User: The most distinctive residue of this site is a helix glutamate, which the starting nanobody approaches with all three of its CDR loops. The target is a Mu-like prophage FluMu N-terminal domain-containing protein from Bacteroidales, possibly just one domain of it.

Target sequence: MKLVVLKPFRDKNDHQTIYKSGDLLTTNDLSRVNDLVKRGMCEITSVDDGNDEKADEKKPETISFQQKEYGLDEVKAALEEIGNPAAKNAGVKGVSKKLDELTEEQAASLSEILNKEV

Starting nanobody: QVQLVESGGGLVQPGGSLRLSCVASGFDVYDYSMNWFRQAPGKEREFVAGVIRGSGRTYYADSVKGRFTVSRDDAKNTVYLQMNSLKPEDTGVYYCKRYDRYTPEDLWGQGTQVTVSS

Predicted structure:
């Protein structure tokens, strides 16, 4: 069974593995599938077939910060991590405006979070 | 099981100091960004201060900058909030929070009451 990731989450068994929005997850664990779908983390895309190509074309929006490109959801998560969340429904324009309003300290903290790998 | 336990709250006069502790169990505080929030009666929880996972860079809400200091002691698996020059408007329940953007639910402590009054 194949799922598309709707919201970023960390693999339960391998904390170094992070699924991002648009990623494909293949599993036969129906209990895990039900949990992920019930929680809105994933959506079922196919049952027991190899048709993955179209799911790979789902790419998240990007936003520029300090001359680097980041995923919109990645930036929104990083803002939440430093206690300065954007509005839940904010898009690229709304988040860009919030980024322009950050203090130097907030911007430095956000930059560190966005450039951290794990 | 994972948990956070806050302590160190109490009654203090304006201009006084308190040191809050947040002891973590079941995970290493080094691996997660750790935040302090507070909630006054009838208000929403608000961000106070935090420490970034790994590096330990600190960040503060404007209302507490220069008066409060957050720190992390990895050996004791504990996060501290040193509160100086306390004001009546600092009154509230102070919560420790573990941030993990890849887990749907945040981990919160039970809170510790801080009251600043004559």

How does the nanobody sit there?

Advisor: Every structure and outcome here is a prediction, with no measured affinity behind it. Numbering runs sequentially along each chain rather than following an antibody scheme.

That glutamate is the target's Glu81. The binder's Ser33 hydrogen-bonds to it, Asn35 and Tyr59 bond to its backbone, Arg53 forms a salt bridge with it, and Tyr99 lies against it. CDR2 also covers a second acidic helix, around the target's Ser109, Glu112 and Ile113, while CDR3 reaches a loop around the target's Arg10.

User: The first trial is I52L, in CDR2. How does it fare?

Advisor: It ranks higher and becomes the working design. Ile52 touches the target's Ser109, Glu112 and Ile113, whereas Leu52 touches only the last two. The binder's Arg57 gains contact with Ala108, but Tyr59 loses its bond to the Glu81 backbone, and contacts with the target's Lys116 and Pro8 fade. Leucine's branching may suit this helix surface, though the contacts alone do not explain the gain.

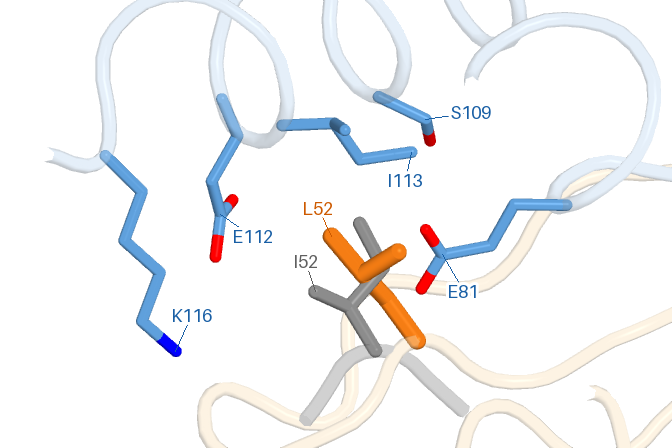
I52L near target Ser109, Glu112 and Ile113, with the old side chain gray, the new one orange and target residues blue. These views use one predicted model apiece and draw its polar contacts as dashes; the text goes by what most predictions agree on, which may be fewer bonds.

User: What about S55Y with Y59Q, both in CDR2?

Advisor: The pair ranks far lower. In the working design, Ser55 hydrogen-bonds to the target's Glu112, and Tyr59 rests against Ile82 and Ser109. The variant has no reliable pose, so its contacts are unknown. Polar glutamine may cover Ile82 poorly, but either replacement could be responsible.

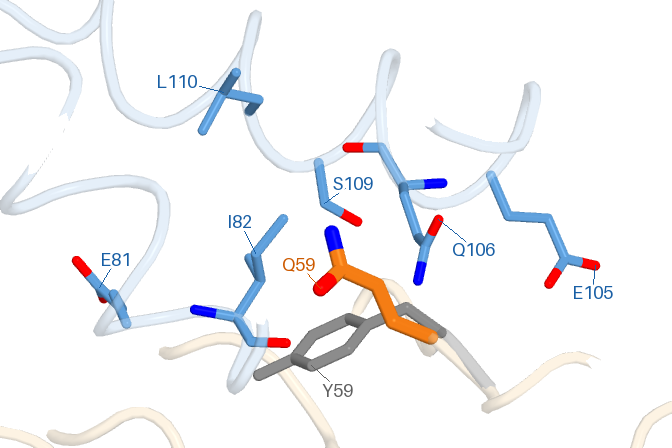
Y59Q with target Ile82, Glu105 and Ser109.

User: And S33N in CDR1 with Y99E in CDR3?

Advisor: This also ranks far lower, with no dependable placement. Ser33 normally bonds to the target's Glu81, while Tyr99 bonds to the Ala77 backbone and lies along Glu80 and Glu81. A new glutamate beside those acids would plausibly be repelled, although its effect is not isolated.

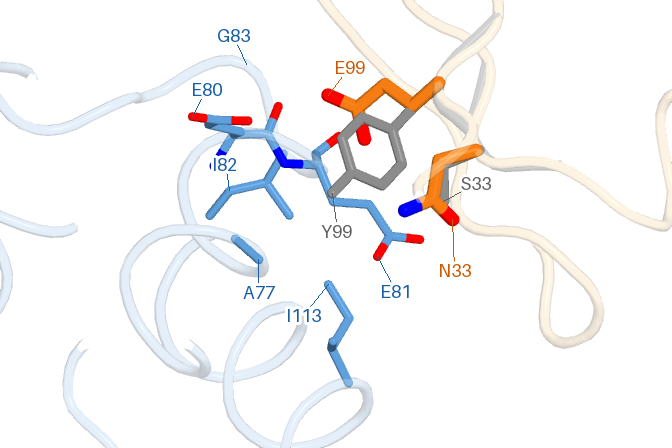
Y99E and S33N with target Ala77, Glu80 and Glu81.

User: How does S55V with Y59R do?

Advisor: Far lower is where it ranks. Valine cannot make serine's hydrogen bond to the target's Glu112, and arginine puts a flexible, charged side chain where a ring meets Ile82. The prediction settles on no pose that could show which matters.

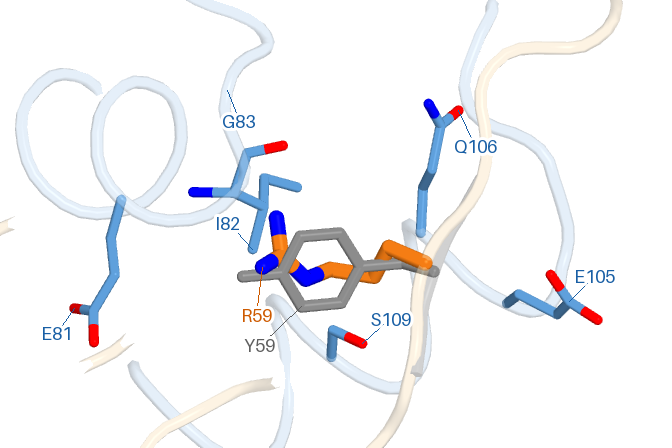
Y59R with target Ile82, Glu105 and Ser109.

User: The next trial combines S55D and Y59F.

Advisor: It ranks far lower, and its position on the target is uncertain. Phenylalanine keeps the ring that meets Ile82 and Ser109, while aspartate puts negative charge where serine bonds to the target's Glu112. Repulsion is a reasonable guess, but the missing tyrosine hydroxyl could contribute.

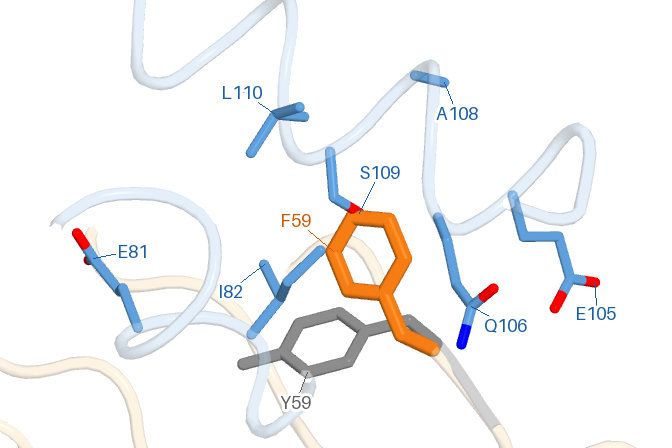
Y59F with target Ile82, Glu105 and Ser109.

User: What does Y99I do by itself?

Advisor: That single replacement ranks far lower and leaves no convincing pose. Isoleucine has neither the hydroxyl that bonds to the target's Ala77 backbone nor the flat ring that lies along Glu80 and Glu81. Hydrophobic bulk alone appears insufficient here.

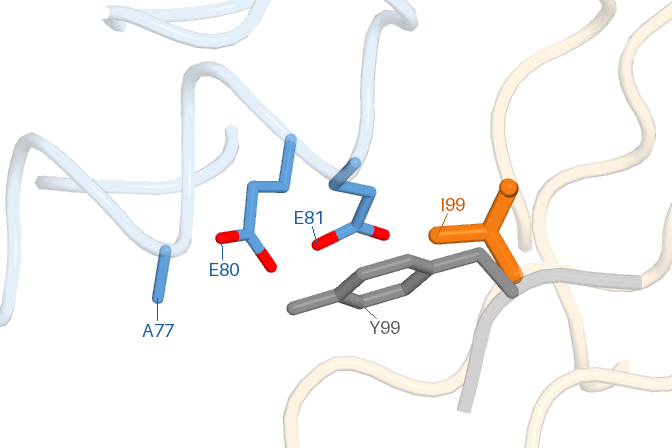
Y99I with target Ala77, Glu80 and Glu81.

User: And R53G with Y59R, both in CDR2?

Advisor: Together they rank far lower, without a trustworthy complex. Arg53 sits near the target's like-charged Lys116, but it also forms a salt bridge with Glu81. Glycine gives up that bridge and may loosen the loop, while the ring against Ile82 disappears too, so the cause stays open.

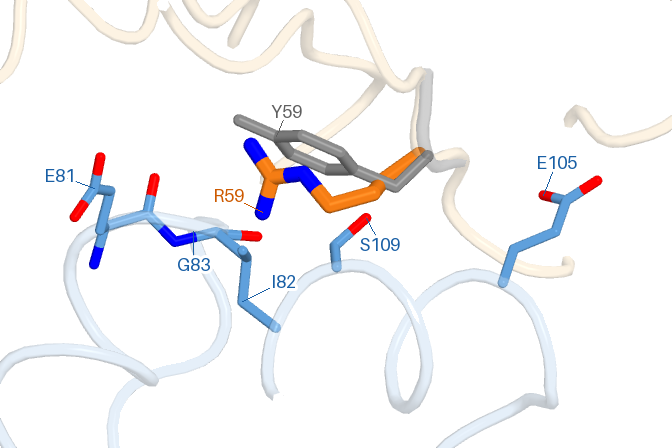
Y59R with target Glu81, Ile82 and Ser109.

User: How about R57K, in CDR2?

Advisor: It ranks about the same, so the working design keeps Arg57. Lysine preserves the salt bridge to the target's Glu112 and leans on that residue instead of Ala108 and Ser109. CDR3 gains a salt bridge from Asp100 to the target's Arg10 and contacts with Pro8 and Phe9, but loses its Arg101 contact with Ala77. Either positive side chain seems to serve.

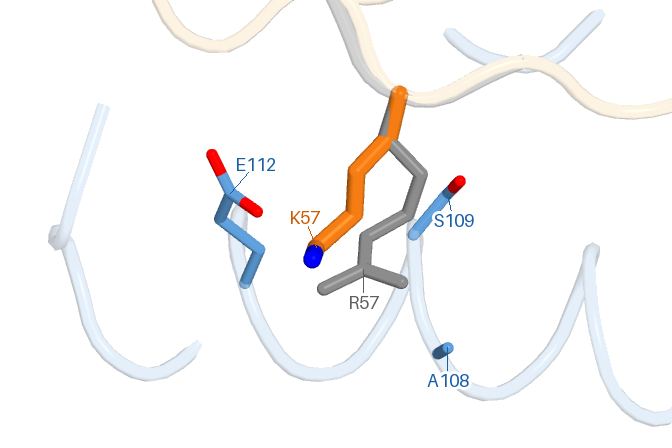
R57K with target Ala108, Ser109 and Glu112.

User: What comes of S33D with Y59H?

Advisor: The variant ranks far lower and cannot be placed with confidence. Aspartate replaces a hydrogen-bond donor to the target's Glu81 with a like charge, and histidine offers Ile82 a smaller, more polar ring. Either could hurt.

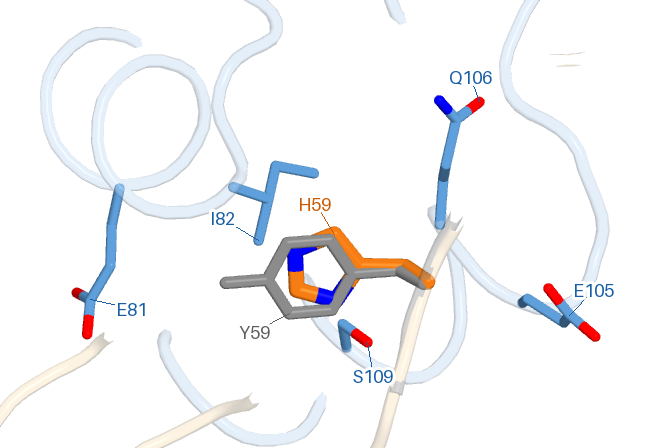
Y59H with target Glu81, Ile82 and Ser109.

User: And two phenylalanines in CDR2, L52F and R57F?

Advisor: They rank far lower, with no clear binding arrangement. Phe57 cannot form arginine's salt bridge to the target's Glu112, and Phe52 may be too bulky where leucine meets Glu112 and Ile113. The trial does not separate these effects.

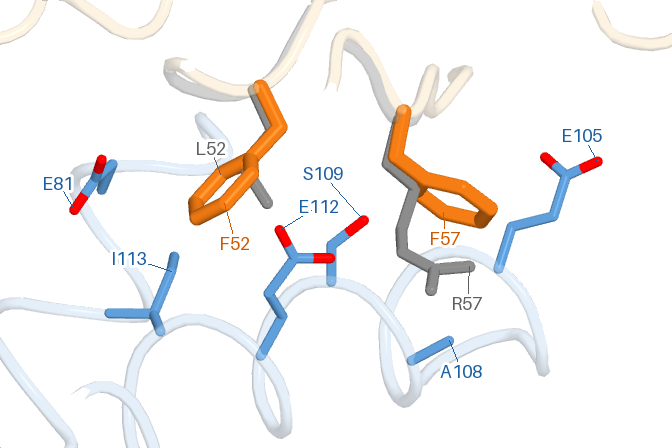
L52F and R57F with target Ser109, Glu112 and Ile113.

User: What about N35G in CDR1 with Y59Q?

Advisor: Again the design ranks far lower, and its pose is unresolved. Glycine removes the amide that bonds to the target's Glu81 backbone, and glutamine removes the ring against Ile82. Both Y59Q variants fare badly, which casts suspicion on glutamine without isolating it.

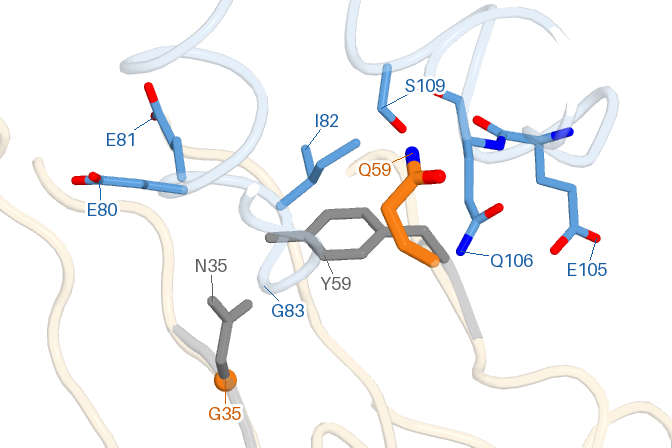
Y59Q and N35G with target Glu81, Ile82 and Ser109.

User: How does Y59V fare with R101N, in CDR3?

Advisor: The ranking is about level, and neither replacement carries forward. Val59 keeps contact with the target's Ile82 but loses Ser109. Where Arg101 touches Ala77, Asn101 instead makes a backbone-to-backbone hydrogen bond with Arg10. The pose shifts, moving the binder's Leu52 from Glu112 toward Ile82. In this pairing, at least, position 59 manages without a ring.

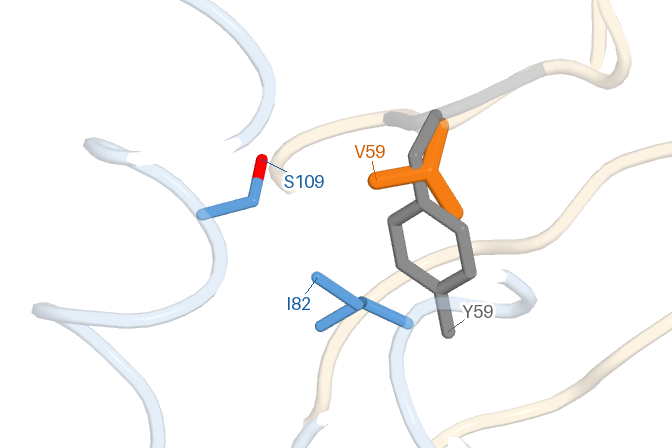
Y59V with target Ile82 and Ser109.

User: And S33D with S55V?

Advisor: This combination ranks far lower, yielding no credible pose. The serines bond to the target's Glu81 and Glu112 respectively, and neither replacement can ordinarily donate such a bond. Each also appears in an earlier low-ranking pair, so neither can be singled out.

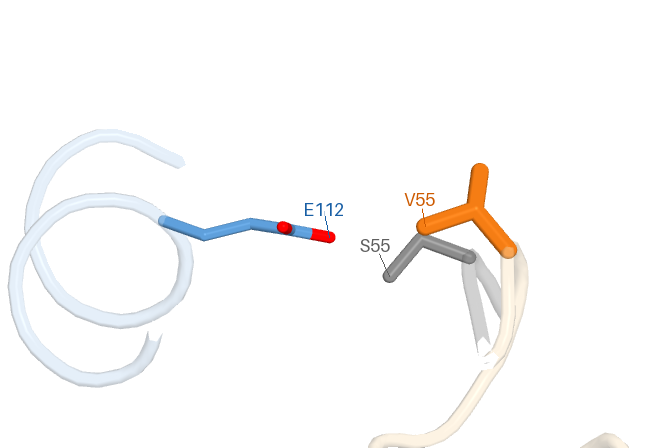
S55V with target Glu112.

User: What does Y99V do alone?

Advisor: Valine ranks far lower, and the complex is poorly defined. Like isoleucine, it cannot bond to the target's Ala77 backbone, and it offers less surface to Glu80 and Glu81. Tyrosine's ring, its hydroxyl or both seem to be needed.

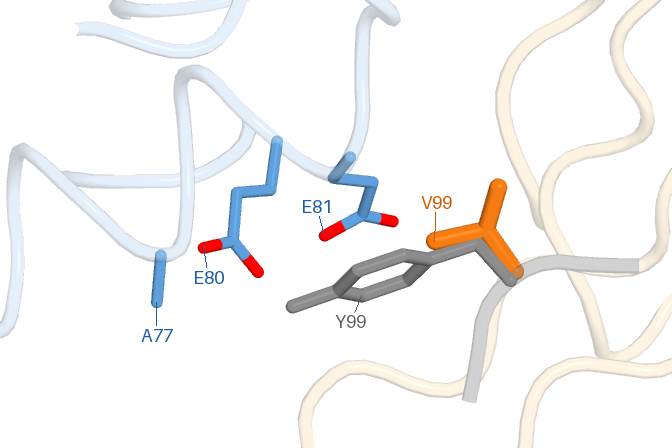
Y99V with target Ala77, Glu80 and Glu81.

User: The next trial pairs N35R with L52A.

Advisor: The result ranks far lower, with no firm pose to inspect. Arginine may be too long for the spot where Asn35 meets the target's Glu81 backbone, despite the attractive charge. Alanine also shrinks the side chain covering Glu112 and Ile113, so the blame is uncertain.

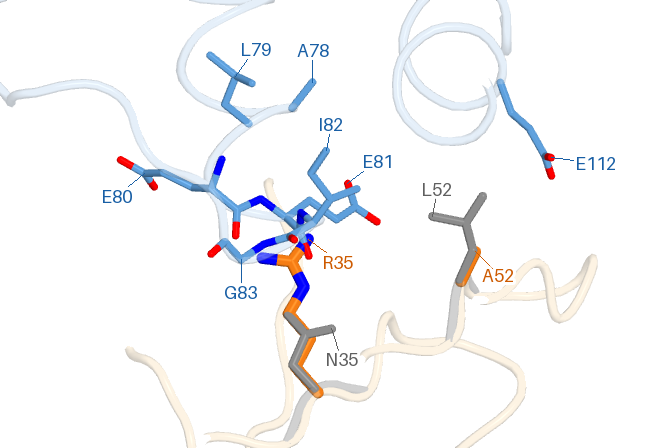
N35R and L52A with target Glu81, Ile82 and Glu112.

User: And R53K with Y59L?

Advisor: These rank lower, though less drastically. Leu59 keeps tyrosine's contacts with the target's Ile82 and Ser109. Lys53 loses the Glu81 salt bridge and instead lies against Lys116, bonding to it through its own backbone. As the pose shifts, CDR3 gains contacts with Ala77 and Val118, while CDR2 loses others with Glu112 and Ala108. The lost bridge is a plausible cause, though not an isolated one.

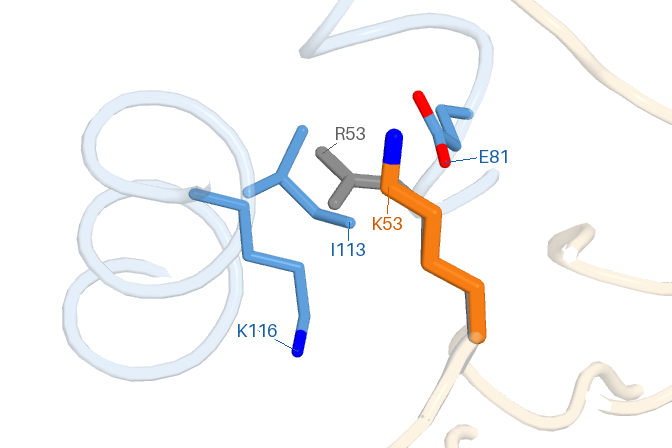
R53K with target Glu81, Ile113 and Lys116.

User: What about Y59V with P104R, in CDR3?

Advisor: This pair ranks higher, and both replacements enter the working design. Pro104 has no consistent target contact, whereas Arg104 forms salt bridges with Asp73 and Glu80 and touches Ala77. In a shifted pose, Val59 meets the target's Glu105 and Gln106 instead of Ile82 and Ser109. The binder's Tyr60 backbone bonds to Glu105 and Tyr99 bonds to Glu80, while Arg101 leaves Ala77. Arginine on this acidic helix is the likelier source of the gain, although it is never tried alone.

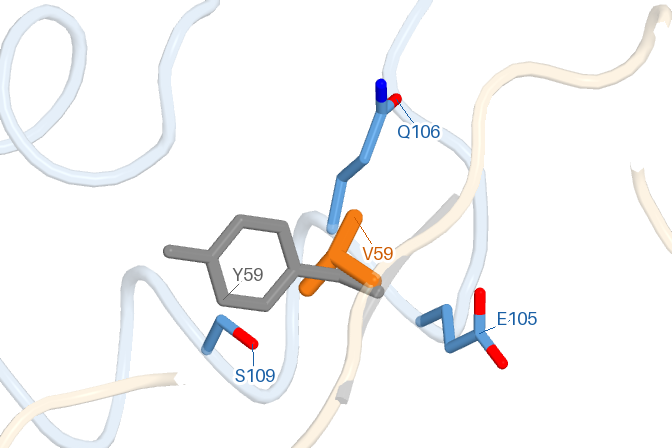
Y59V with target Glu105, Gln106 and Ser109.

User: How do T58K and V59Y, in CDR2, compare with that?

Advisor: They rank higher still and carry forward. The restored Tyr59 keeps valine's contacts with the target's Glu105 and Gln106 and adds Ile82 and Ser109, spanning both helices. Thr58 only grazes Glu105, and Lys58 only grazes Glu105 and Ser109. Backbone bonds from the binder's Arg53 to Lys116 and Tyr60 to Glu105 are lost. The ring's broader coverage may outweigh that, and lysine's charge could help on this acidic surface.

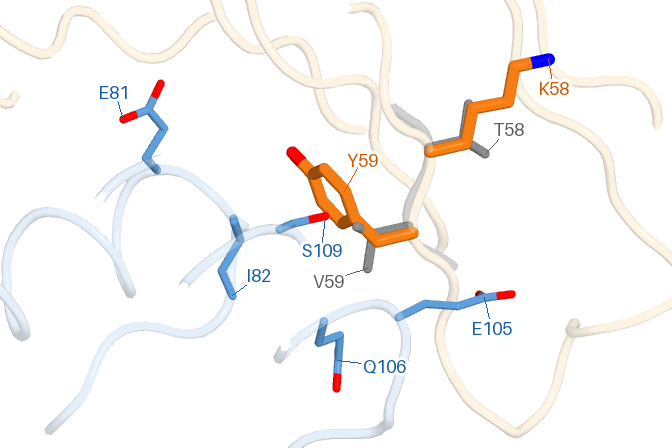
V59Y and T58K with target Ile82, Glu105, Gln106 and Ser109.

User: And S55H in CDR2 with T103N in CDR3?

Advisor: The design ranks higher, so both are kept. His55 gives up serine's bond to the target's Glu112 and finds no lasting partner, and neither threonine nor asparagine at 103 holds a steady contact. The binder's Arg57 now leans on Glu112, and Arg53 lies against Val118 rather than Glu81, while keeping its salt bridge. These contacts do not clearly explain the gain, but the Ser55 bond appears dispensable.

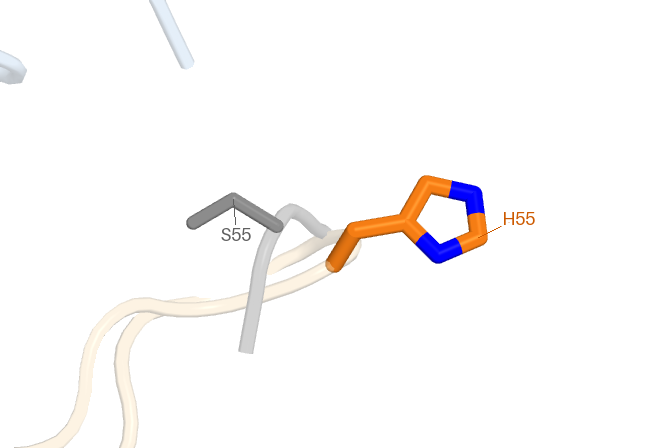
Close-up of S55H, with no target residue near enough to be drawn.

User: Which design is best overall?

Advisor: This last one, which ranks far higher than the start and has a confidently predicted interface. It carries I52L, S55H, T58K, T103N and P104R, with position 59 back to tyrosine.

Final nanobody: QVQLVESGGGLVQPGGSLRLSCVASGFDVYDYSMNWFRQAPGKEREFVAGVLRGHGRKYYADSVKGRFTVSRDDAKNTVYLQMNSLKPEDTGVYYCKRYDRYNREDLWGQGTQVTVSS

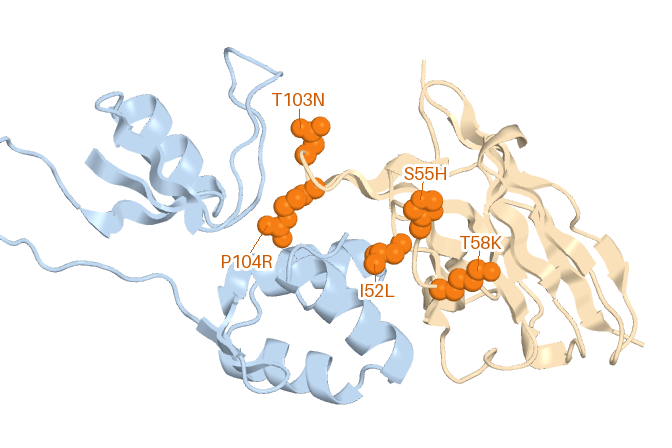
The final complex, with the target pale blue, the binder pale orange and side chains that differ from the start as orange spheres.

User: So what does this target want from a binder?

Advisor: The predictions favor positive charges and hydrogen-bond donors facing its two acidic helices. Around the target's Glu81, that means small polar Ser33 and Asn35, with Arg53 supplying a salt bridge. Tyr99 bonds to Glu80 and lies along both glutamates, and Arg104 pairs with Asp73 and Glu80. The framework's Phe37 and Phe47 cover the target's Gly83.

On the other helix, the predictions favor leucine at 52 against Ile113, arginine or lysine at 57 for Glu112, and a broad tyrosine at 59 reaching across to Ile82. The framework's Lys65 pairs with the target's Glu105.

The clearest thing to avoid is replacing Tyr99 with a branched aliphatic residue. Acids at binder positions 33, 55 or 99, large size changes at 35 or 52, polar substitutes at 59 and loss of the salt bridges from 53 or 57 are also disfavored, though that evidence comes only from paired replacements.